# Shaping a Minibinder for a DOD-Type Homing Endonuclease Domain

An arginine on an exposed strand, met by acidic side chains from both a helix and a strand of the binder, is the most distinctive residue of this site. It belongs to a DOD-type homing endonuclease domain-containing protein from Actinomycetes, here the target of a 71-residue minibinder. Every structure and binding effect described below is computed rather than measured.

Target sequence: MYDEQTREIALAAMAAGESLNAISKRLGVSRAALREWRDGKVRRTPPANCPRCGSGTLDTSSYAHLLGLYLGDGCLSRHRREVYALRIACDDVYPRLINEAAAAMSAVHPSRPVHRVRAVGYTSVVSYWKHWPCLFPQHGPGPKHGRTIALADWQREIVAEHPQLFLRGLFDSDGCRVTNWTTRTVAGQTKRYEYPRYMFSNESTDIMHLCQWALDLLEIPWRMPRRNALSVARRVAVAKLDQFVGPKS

Starting binder: MIRLEIILIGEDPLPEEVKDRAELLSSTTFDDGTQIVTVLIDVEDEEEYEELIEDFYESSLITRITITDLN

Co-folded model of the target and the binder:
């Protein structure tokens, strides 16, 4: 695979009228690759496989979203020849969530198909790749609340750049937007008022701390009415979450 | 000053930070863990009222609030 600097130099040389043969000899780029670039084939040959252990690139905004989904409802399972299945379990009543989980997997690893495997009451969104463990070093046996879950420094940097998408992943997995209502009677007249709020429930203390951290990055106030439940109920705070989370659909 | 009779319905519905300003009138716990708690609370104005309702929803697992102005 050729790096972006080499591609830019080759494109500039073609624009200046240099022949494909001359560019090929000068830069060490195959004529086939030069034709693909000249003909507007925007998709490069697939990058060297892994963004972590190879020279691949990572769509960091889509990865932040996928990481949130993974920490909530995701798992890795090992298959033959060291291939891992990344699975996100999605309730069938949320077709947008199913589509977004598939889109996030496809954006992170575009060279492999994403499968939708139907079961009773849910759809498992699945992608197979030997390097999924490189992108999810948190993977392991047993439930996530029974293990220590920490982000590597490179993961923290990506979440810090895209906390909105990380939170979208977490809330779409383990959260909900609930509209509560309140009645008030004044001098015999009763009126009803709606109070929306977000709840996030997770048995892992570590994942809850990551949710809190991401909310703090966005200056969104939260409270813990229970050890395993986070609440966002200030109208300004709910309005901030509505910009990038909203109700599940 | 607005004097409010407030009925709170939910799981553990009266937040700790509100207990000192609330006069407890009654509390009933049902078999499923749901509680109905009735308190008296005074607020100075409508701004404090709105903050109080937001505090209830933020700090507890309330499913319903019913309020009667006693003034």
């Amino acid at each position: 695979m050729y790096d972006e600097q080499t591609r830019e130099i080759a494109l500039a040389a073609m624009a200046a009228g240099e022949s494909l043969n001359a560019i090929s000899k000068r830069l060490g780029v195959s004529r086939a690759a030069l034709r693909e670039w000249r003909d507007g084939k925007v998709r490069r040959t697939p990058p060297a496989n892994c963004p972590r252990c190879g020279s691949g690139t990572l769509d960091t905004s889509s990865y932040a979203h996928l990481l949130g989904l993974y920490l909530g409802d995701g798992c890795l399972s090992r298959h033959r020849r060291e291939v891992y299945a990344l699975r996100i379990a999605c309730d069938d009543v949320y077709p947008r969530l199913i589509n977004e989980a598939a889109a996030a997997m496809s954006a992170v690893h575009p060279s492999r198909p994403v499968h939708r495997v139907r079961a009773v009451g849910y759809t498992s969104v699945v992608s197979y790749w030997k390097h999924w463990p490189c992108l999810f070093p948190q993977h392991g046996p047993g439930p996530k609340h029974g293990r220590t879950i920490a982000l590597a420094d490179w993961q923290r940097e990506i979440v810090a750049e895209h906390p909105q998408l990380f939170l979208r992943g977490l809330f779409d997995s383990d959260g909900c937007r609930v509209t509560n209502w309140t009645t008030r009677t004044v001098a015999g007249q009763t009126k009803r008022y709606e109070y929306p709020r977000y709840m996030f429930s997770n048995e892992s203390t570590d994942i809850m701390h990551l949710c809190q951290w991401a909310l703090d990055l966005l200056e969104i106030p939260w409270r813990m009415p229970r050890r395993n439940a986070l609440s966002v109920a200030r109208r300004v705070a709910v309005a901030k979450l509505d910009q990038f989370v909203g109700p599940k659909s | 000053m607005i004097r409010l009779e407030i009925i709170l319905i939910g799981e553990d519905p009266l937040p700790e930070e509100v207990k000192d300003r609330a006069e407890l009138l009654s509390s009933t716990t049902f078999d499923d863990g749901t509680q109905i708690v009735t308190v008296l609370i005074d607020v100075e104005d409508e701004e404090e009222y709105e903050e109080l309702i937001e505090d209830f929803y933020e700090s507890s697992l309330i499913t319903r609030i019913t309020i009667t102005d006693l003034n």

In the starting model, the binder's fourth strand pairs with the target strand carrying that arginine, Arg184. Its second helix lies across target Tyr195, Arg197, Arg223 and Arg234. Throughout, residues numbered up to 71 are the binder's, and those from 180 onward are the target's. Each trial modifies the best design so far, called the incumbent.

## 1. Tyr57 to Leu

With Tyr57 changed to Leu, predicted binding is far weaker than for the incumbent. From the second helix, the tyrosine rests against target Asn180, Tyr195 and Arg197 and hydrogen-bonds to Thr182 and the Trp181 backbone. The variant cannot be placed reliably on the target, which suggests that a smaller, branched side chain cannot replace the flat ring.

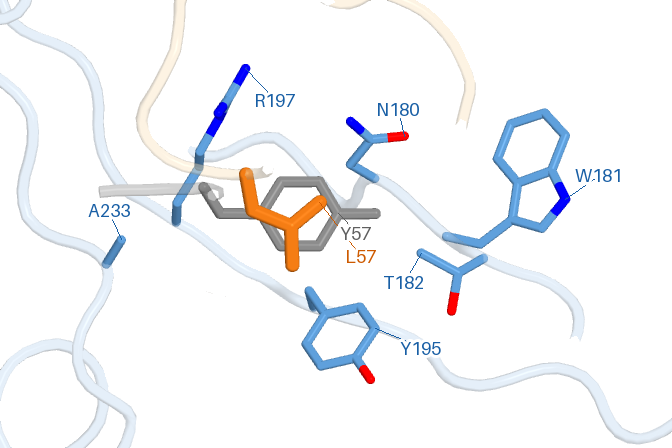
Tyr57 to Leu near target Asn180, Tyr195 and Arg197, with the old side chain in gray, the new in orange and target residues in blue. Only one of the repeated predictions is pictured each time, with dashes for its possible hydrogen bonds; the text counts only contacts that most of the models share.

## 2. Thr66 to Glu

In terms of predicted binding, Thr66 to Glu is an improvement, and it is carried forward. Either residue at this fourth-strand position only grazes target Thr183, so direct contacts do not explain the gain. The added negative charge may suit the arginine-rich surface at longer range.

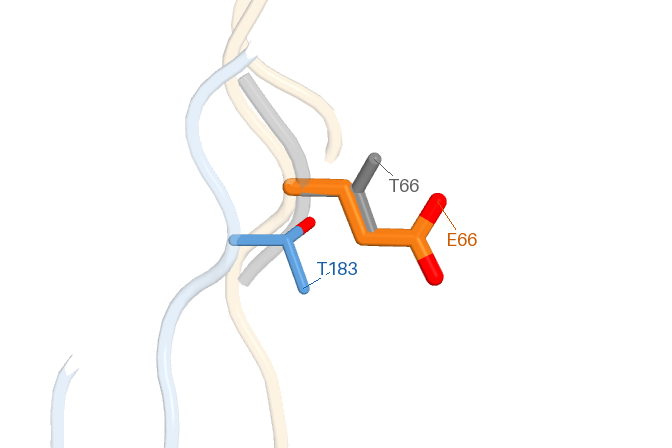
Thr66 to Glu beside target Thr183.

## 3. Glu58 to Met

Glu58 to Met is predicted to make a better binder, and the variant becomes the incumbent. This helix position gives up a salt bridge to target Arg234 but still lies against Arg223, Ala233 and Arg234, and now reaches Trp222 and Val232. Broader packing by a flexible, nonpolar side chain appears to outweigh the lost charge pair.

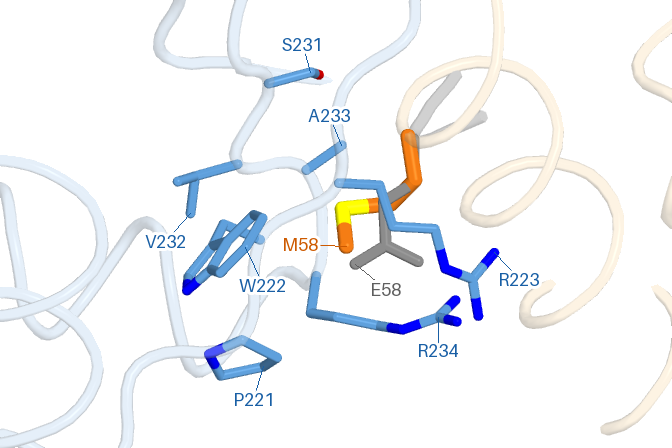
Glu58 to Met among target Trp222, Arg223, Val232, Ala233 and Arg234.

## 4. Thr63 to Glu

Changing Thr63 to Glu does essentially nothing to computed binding, and the substitution is not kept. This loop residue has only marginal contact with target Asn180, before and after. Extra negative charge is apparently not useful everywhere.

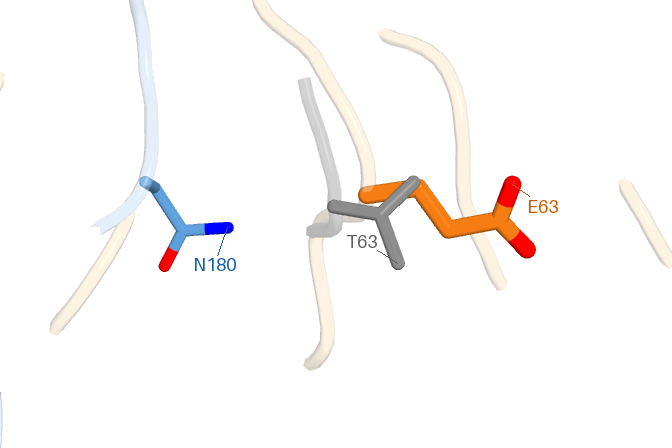
Thr63 to Glu beside target Asn180.

## 5. Leu4 to Val, Glu46 to Val and Leu61 to Phe

With Leu4 to Val, Glu46 to Val and Leu61 to Phe, predicted binding deteriorates sharply. In the incumbent, Leu4 of the first strand brushes target Arg184, Glu46 of the second helix forms a salt bridge with it, and Leu61 in the loop leans on Pro225 and Arg226. No dependable complex emerges for the variant. The lost charge, altered internal packing or a bulkier loop could each be responsible.

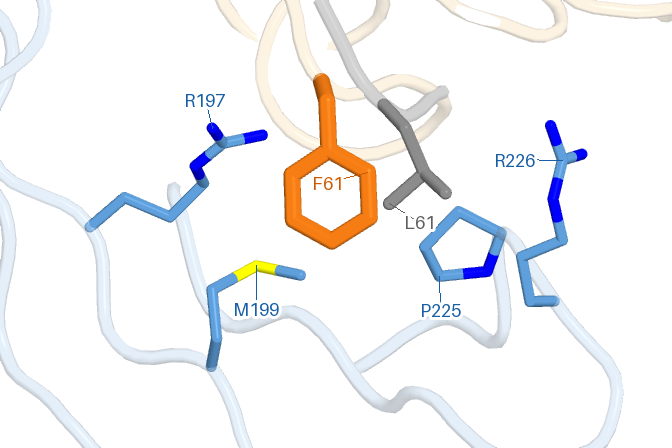
Leu61 to Phe near target Pro225 and Arg226, with the variant overlaid on the earlier design's pose.

## 6. Tyr57 to Ala, Arg64 to Val and Ile65 to Leu

The variant combining Tyr57 to Ala, Arg64 to Val and Ile65 to Leu is expected to bind far less strongly than the incumbent. It removes the ring at 57 and alters the fourth-strand side chains that cover target Trp181 and Thr182, and its position on the target becomes uncertain. Given trial 1, losing the ring may suffice, although the effects are not separated.

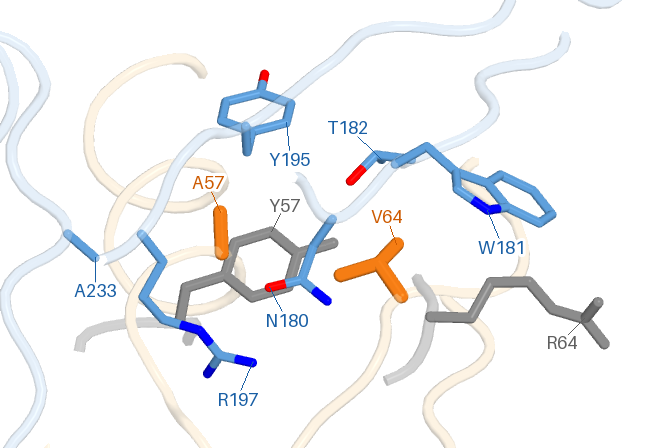
Tyr57 to Ala and Arg64 to Val near target Trp181, Thr182 and Tyr195, superimposed on the earlier design's pose.

## 7. Asp69 to Asn

With Asp69 changed to Asn, modelled binding is much weaker than for the incumbent. In the fourth strand, the aspartate forms a salt bridge with target Arg184, pairs its backbone with Thr185 and touches Val186. Asparagine has nearly the same shape but yields no trustworthy binding mode, suggesting that the charge matters here.

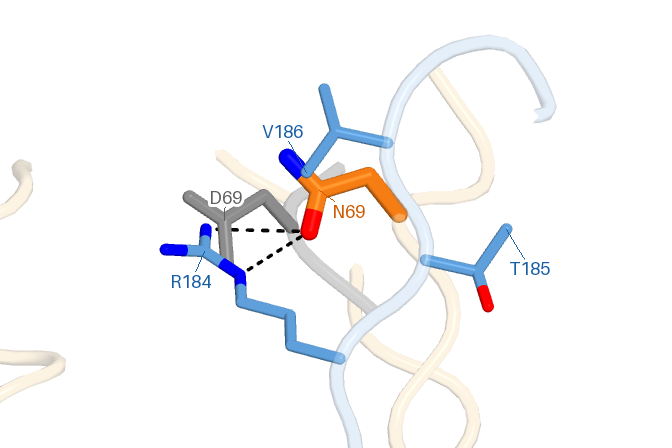
Asp69 to Asn beside target Arg184, Thr185 and Val186.

## 8. Glu51 to Arg, Glu66 to Lys and Asp69 to Glu

For predicted binding, the combination of Glu51 to Arg, Glu66 to Lys and Asp69 to Glu is a large step backward. Glu51 in the helix and Glu66 in the strand only skim target Arg234 and Thr183, respectively, yet the variant has no reliable placement. Reversing their charges plausibly repels the basic site, and the longer acid at 69 may meet Arg184 less well. Neither explanation is tested alone.

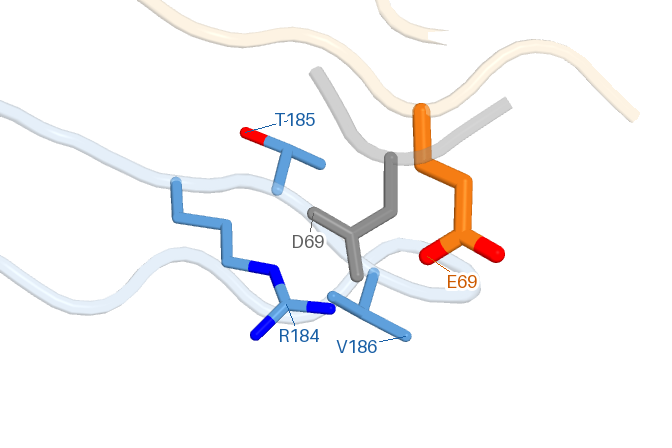
Asp69 to Glu beside target Arg184, Thr185 and Val186.

## 9. Tyr57 to Phe

Tyr57 to Phe is predicted to leave binding about unchanged, so the incumbent stands. Without the hydroxyl, the hydrogen bonds to target Trp181 and Thr182 disappear, but the ring stays against Asn180, Tyr195 and Arg197 and also rests on Thr182. Set beside the leucine result, this implies that the ring is the valuable part of the tyrosine.

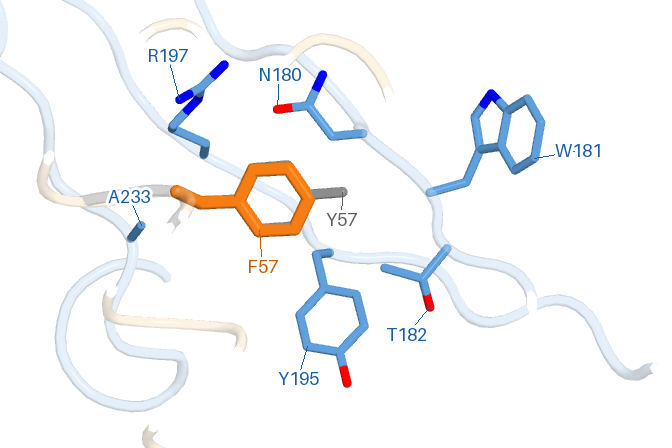
Tyr57 to Phe among target Asn180, Trp181, Thr182, Tyr195 and Arg197.

## 10. Leu4 to Arg

Changing Leu4 to Arg greatly reduces computed binding. The leucine scarcely reaches target Arg184, so lost contact hardly explains why the variant finds no convincing position. Leucine may instead support the binder's fold, while arginine would also bring positive charge toward Arg184.

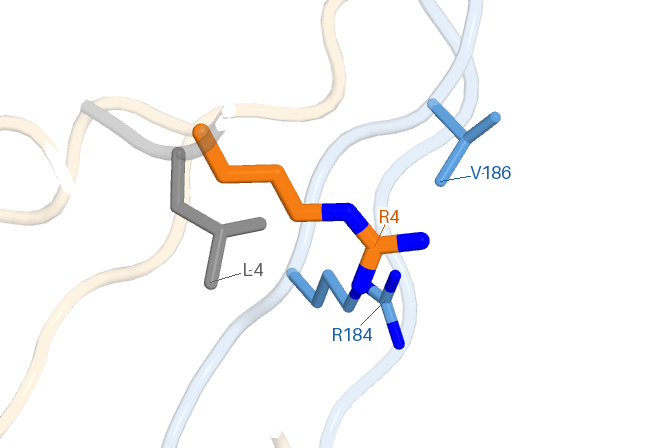
Leu4 to Arg near target Arg184 and Val186, with the variant overlaid on the earlier design's pose.

## 11. Glu11 to Trp, Tyr57 to Asn and Glu66 to Leu

With Glu11 to Trp, Tyr57 to Asn and Glu66 to Leu, expected binding deteriorates severely. The variant sacrifices the salt bridge from loop residue Glu11 to target Arg226, the ring at 57 and the charge gained in trial 2. Its complex is too uncertain to interpret, and any of these losses could contribute.

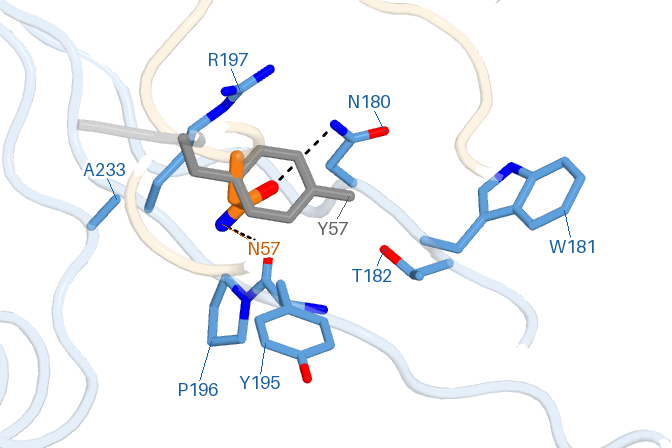
Tyr57 to Asn among target Asn180, Thr182, Tyr195 and Arg197.

## 12. Tyr57 to Phe, Thr63 to Gln and Arg64 to Gly

The variant carrying Tyr57 to Phe, Thr63 to Gln and Arg64 to Gly is predicted to bind more strongly than the incumbent, and replaces it. Phe57 sits as in trial 9, while Gly64 surrenders most of the arginine's contact with target Trp181. The backbones of Gln63 and Ile65 now hydrogen-bond to that of Trp181, extending the strand pairing. Ile53 takes over from Ile65 against Thr182, and Thr68 meets Thr185.

Phenylalanine alone is neutral, so the changes at 63 or 64 probably contribute, perhaps by freeing the backbone or removing a positive charge. Their individual shares are unknown.

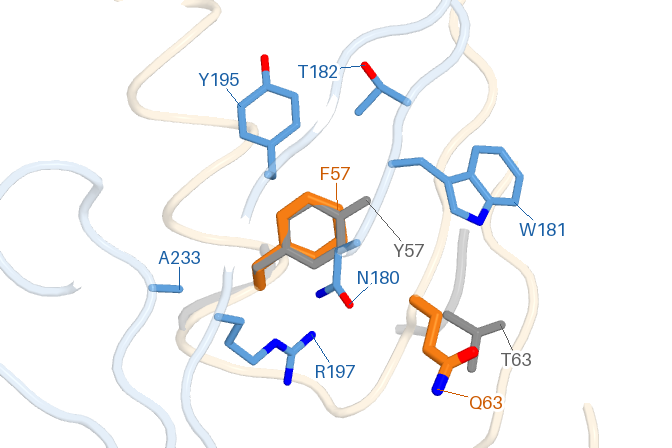
Tyr57 to Phe and Thr63 to Gln near target Asn180, Trp181, Thr182 and Tyr195.

## 13. Glu54 to Leu, Ser59 to Leu and Thr68 to His

With Glu54 to Leu, Ser59 to Leu and Thr68 to His in place, predicted binding is weaker than for the incumbent. On the helix, Leu54 touches target Tyr195 and Arg234 but loses the Arg234 salt bridge, and Leu59 replaces a hydrogen bond to Arg223 with packing. His68 stays against Thr185. New salt bridges from Glu50 to Arg235 and Glu51 to Arg234 apparently do not compensate, though no single substitution can be blamed.

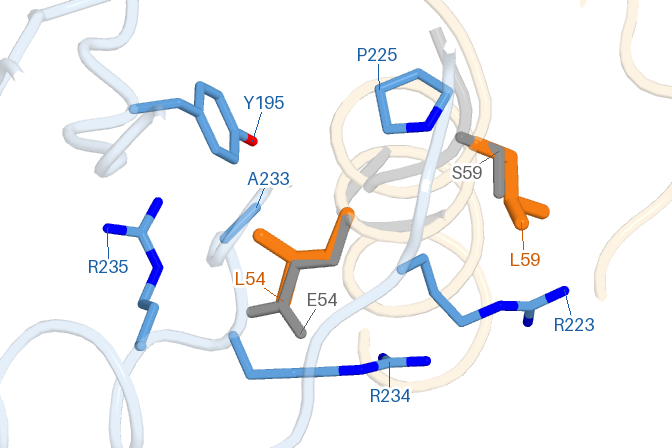
Glu54 to Leu and Ser59 to Leu near target Tyr195, Arg223 and Arg234.

## 14. Met58 to Leu

In terms of modelled binding, Met58 to Leu is a step backward. Leucine still meets target Trp222, Arg223, Val232 and Ala233 but no longer reaches Arg234. Elsewhere, Ile65 replaces Ile53 against Thr182, and Thr68 leaves Thr185. Nonpolar character alone seems insufficient, and methionine's longer, unbranched chain probably fits better.

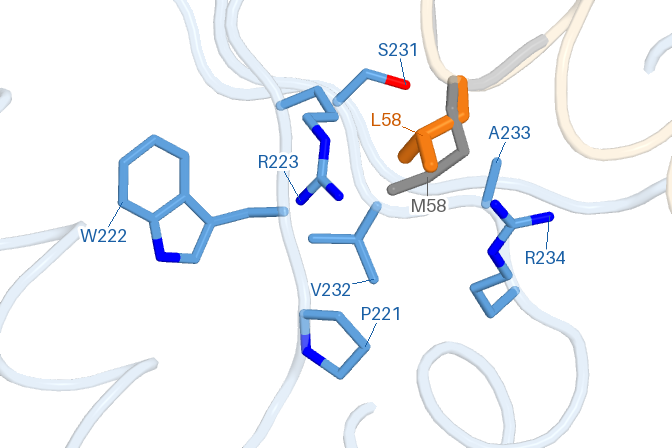
Met58 to Leu among target Trp222, Arg223, Val232, Ala233 and Arg234.

## 15. Phe57 to Tyr

Returning Phe57 to Tyr is predicted to make a poorer binder. The hydroxyl regains its hydrogen bond to target Thr182 but not the one to Trp181. Gln63 and Ile65 lose their backbone pairing with Trp181, although Glu50 gains a salt bridge to Arg235. Because the two rings are equivalent in trial 9, the hydroxyl seems costly only once the altered loop allows the longer pairing.

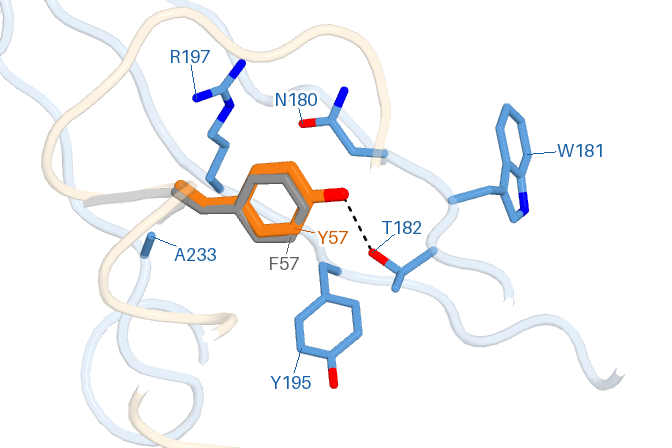
Phe57 to Tyr among target Asn180, Trp181, Thr182, Tyr195 and Arg197.

## 16. Leu4 to Lys

Changing Leu4 to Lys reduces predicted binding by a wide margin. Where leucine makes only glancing contact, lysine sets a positive charge close to target Arg184. Packing is also lost between Glu50 and Tyr195, Ile67 and Thr182, and Thr68 and Thr185, despite new contacts from Gln63 and Ile65. As with arginine, repulsion and a disturbed fold are both plausible.

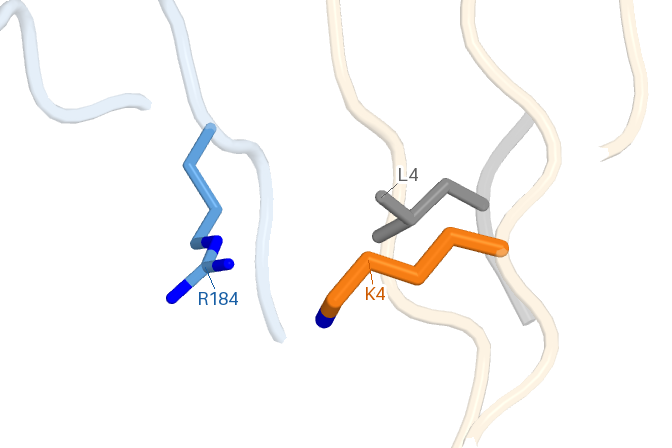
Leu4 to Lys beside target Arg184.

## 17. Glu50 to Asp, Glu54 to Lys and Phe57 to Tyr

With Glu50 to Asp, Glu54 to Lys and Phe57 to Tyr, computed binding deteriorates steeply. These helix substitutions shorten the acid that hydrogen-bonds to target Tyr195, reverse the charge facing Arg234 and restore the hydroxyl, and no credible complex results. The decline exceeds that for tyrosine alone, implicating position 50, position 54 or both.

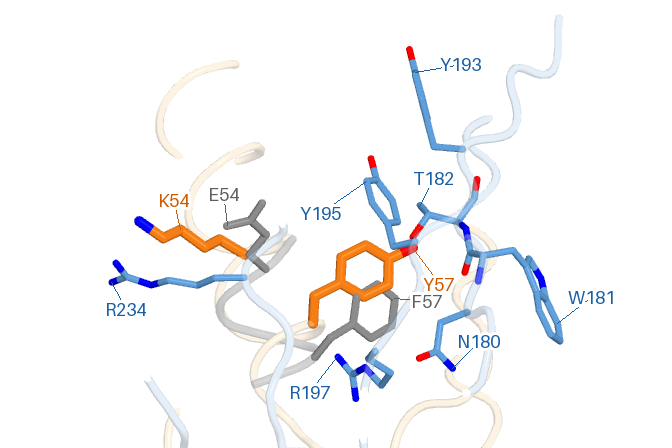
Phe57 to Tyr and Glu54 to Lys near target Thr182, Tyr195, Arg197 and Arg234.

## The resulting design and the target's preferences

The best design is that of trial 12, which carries Tyr57 to Phe, Glu58 to Met, Thr63 to Gln, Arg64 to Gly and Thr66 to Glu. It is predicted to bind far better than the starting design, and its interface is modelled with confidence.

Final binder: MIRLEIILIGEDPLPEEVKDRAELLSSTTFDDGTQIVTVLIDVEDEEEYEELIEDFFMSSLIQGIEITDLN

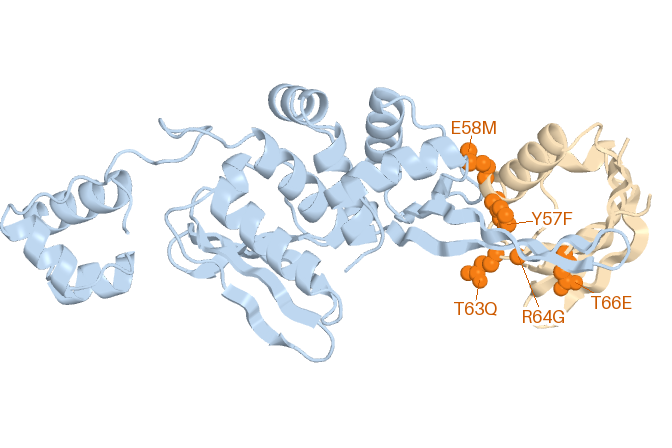
The whole final complex, with the target in pale blue, the binder in pale orange and side chains that differ from the start as orange spheres.

The predictions favor a binder that pairs its backbone, from residue 63 to 69, with target Trp181, Thr183 and Thr185 while its second helix covers the adjoining surface. That helix needs an aromatic ring at 57, preferably phenylalanine when Gln63 and Gly64 are present. At 58, long, flexible methionine is preferred to glutamate or leucine.

Around these anchors, the predictions favor acidic residues, most clearly Asp69 opposite target Arg184 and Glu66 at the periphery. Glu46, Glu50, Glu54 and Ser59 make polar contacts that seem worth preserving, though the evidence comes only from combined substitutions. The changes to avoid are removing the ring at 57, neutralizing Asp69, replacing Leu4 with a basic residue and, more tentatively, adding positive charge elsewhere near the target's arginines.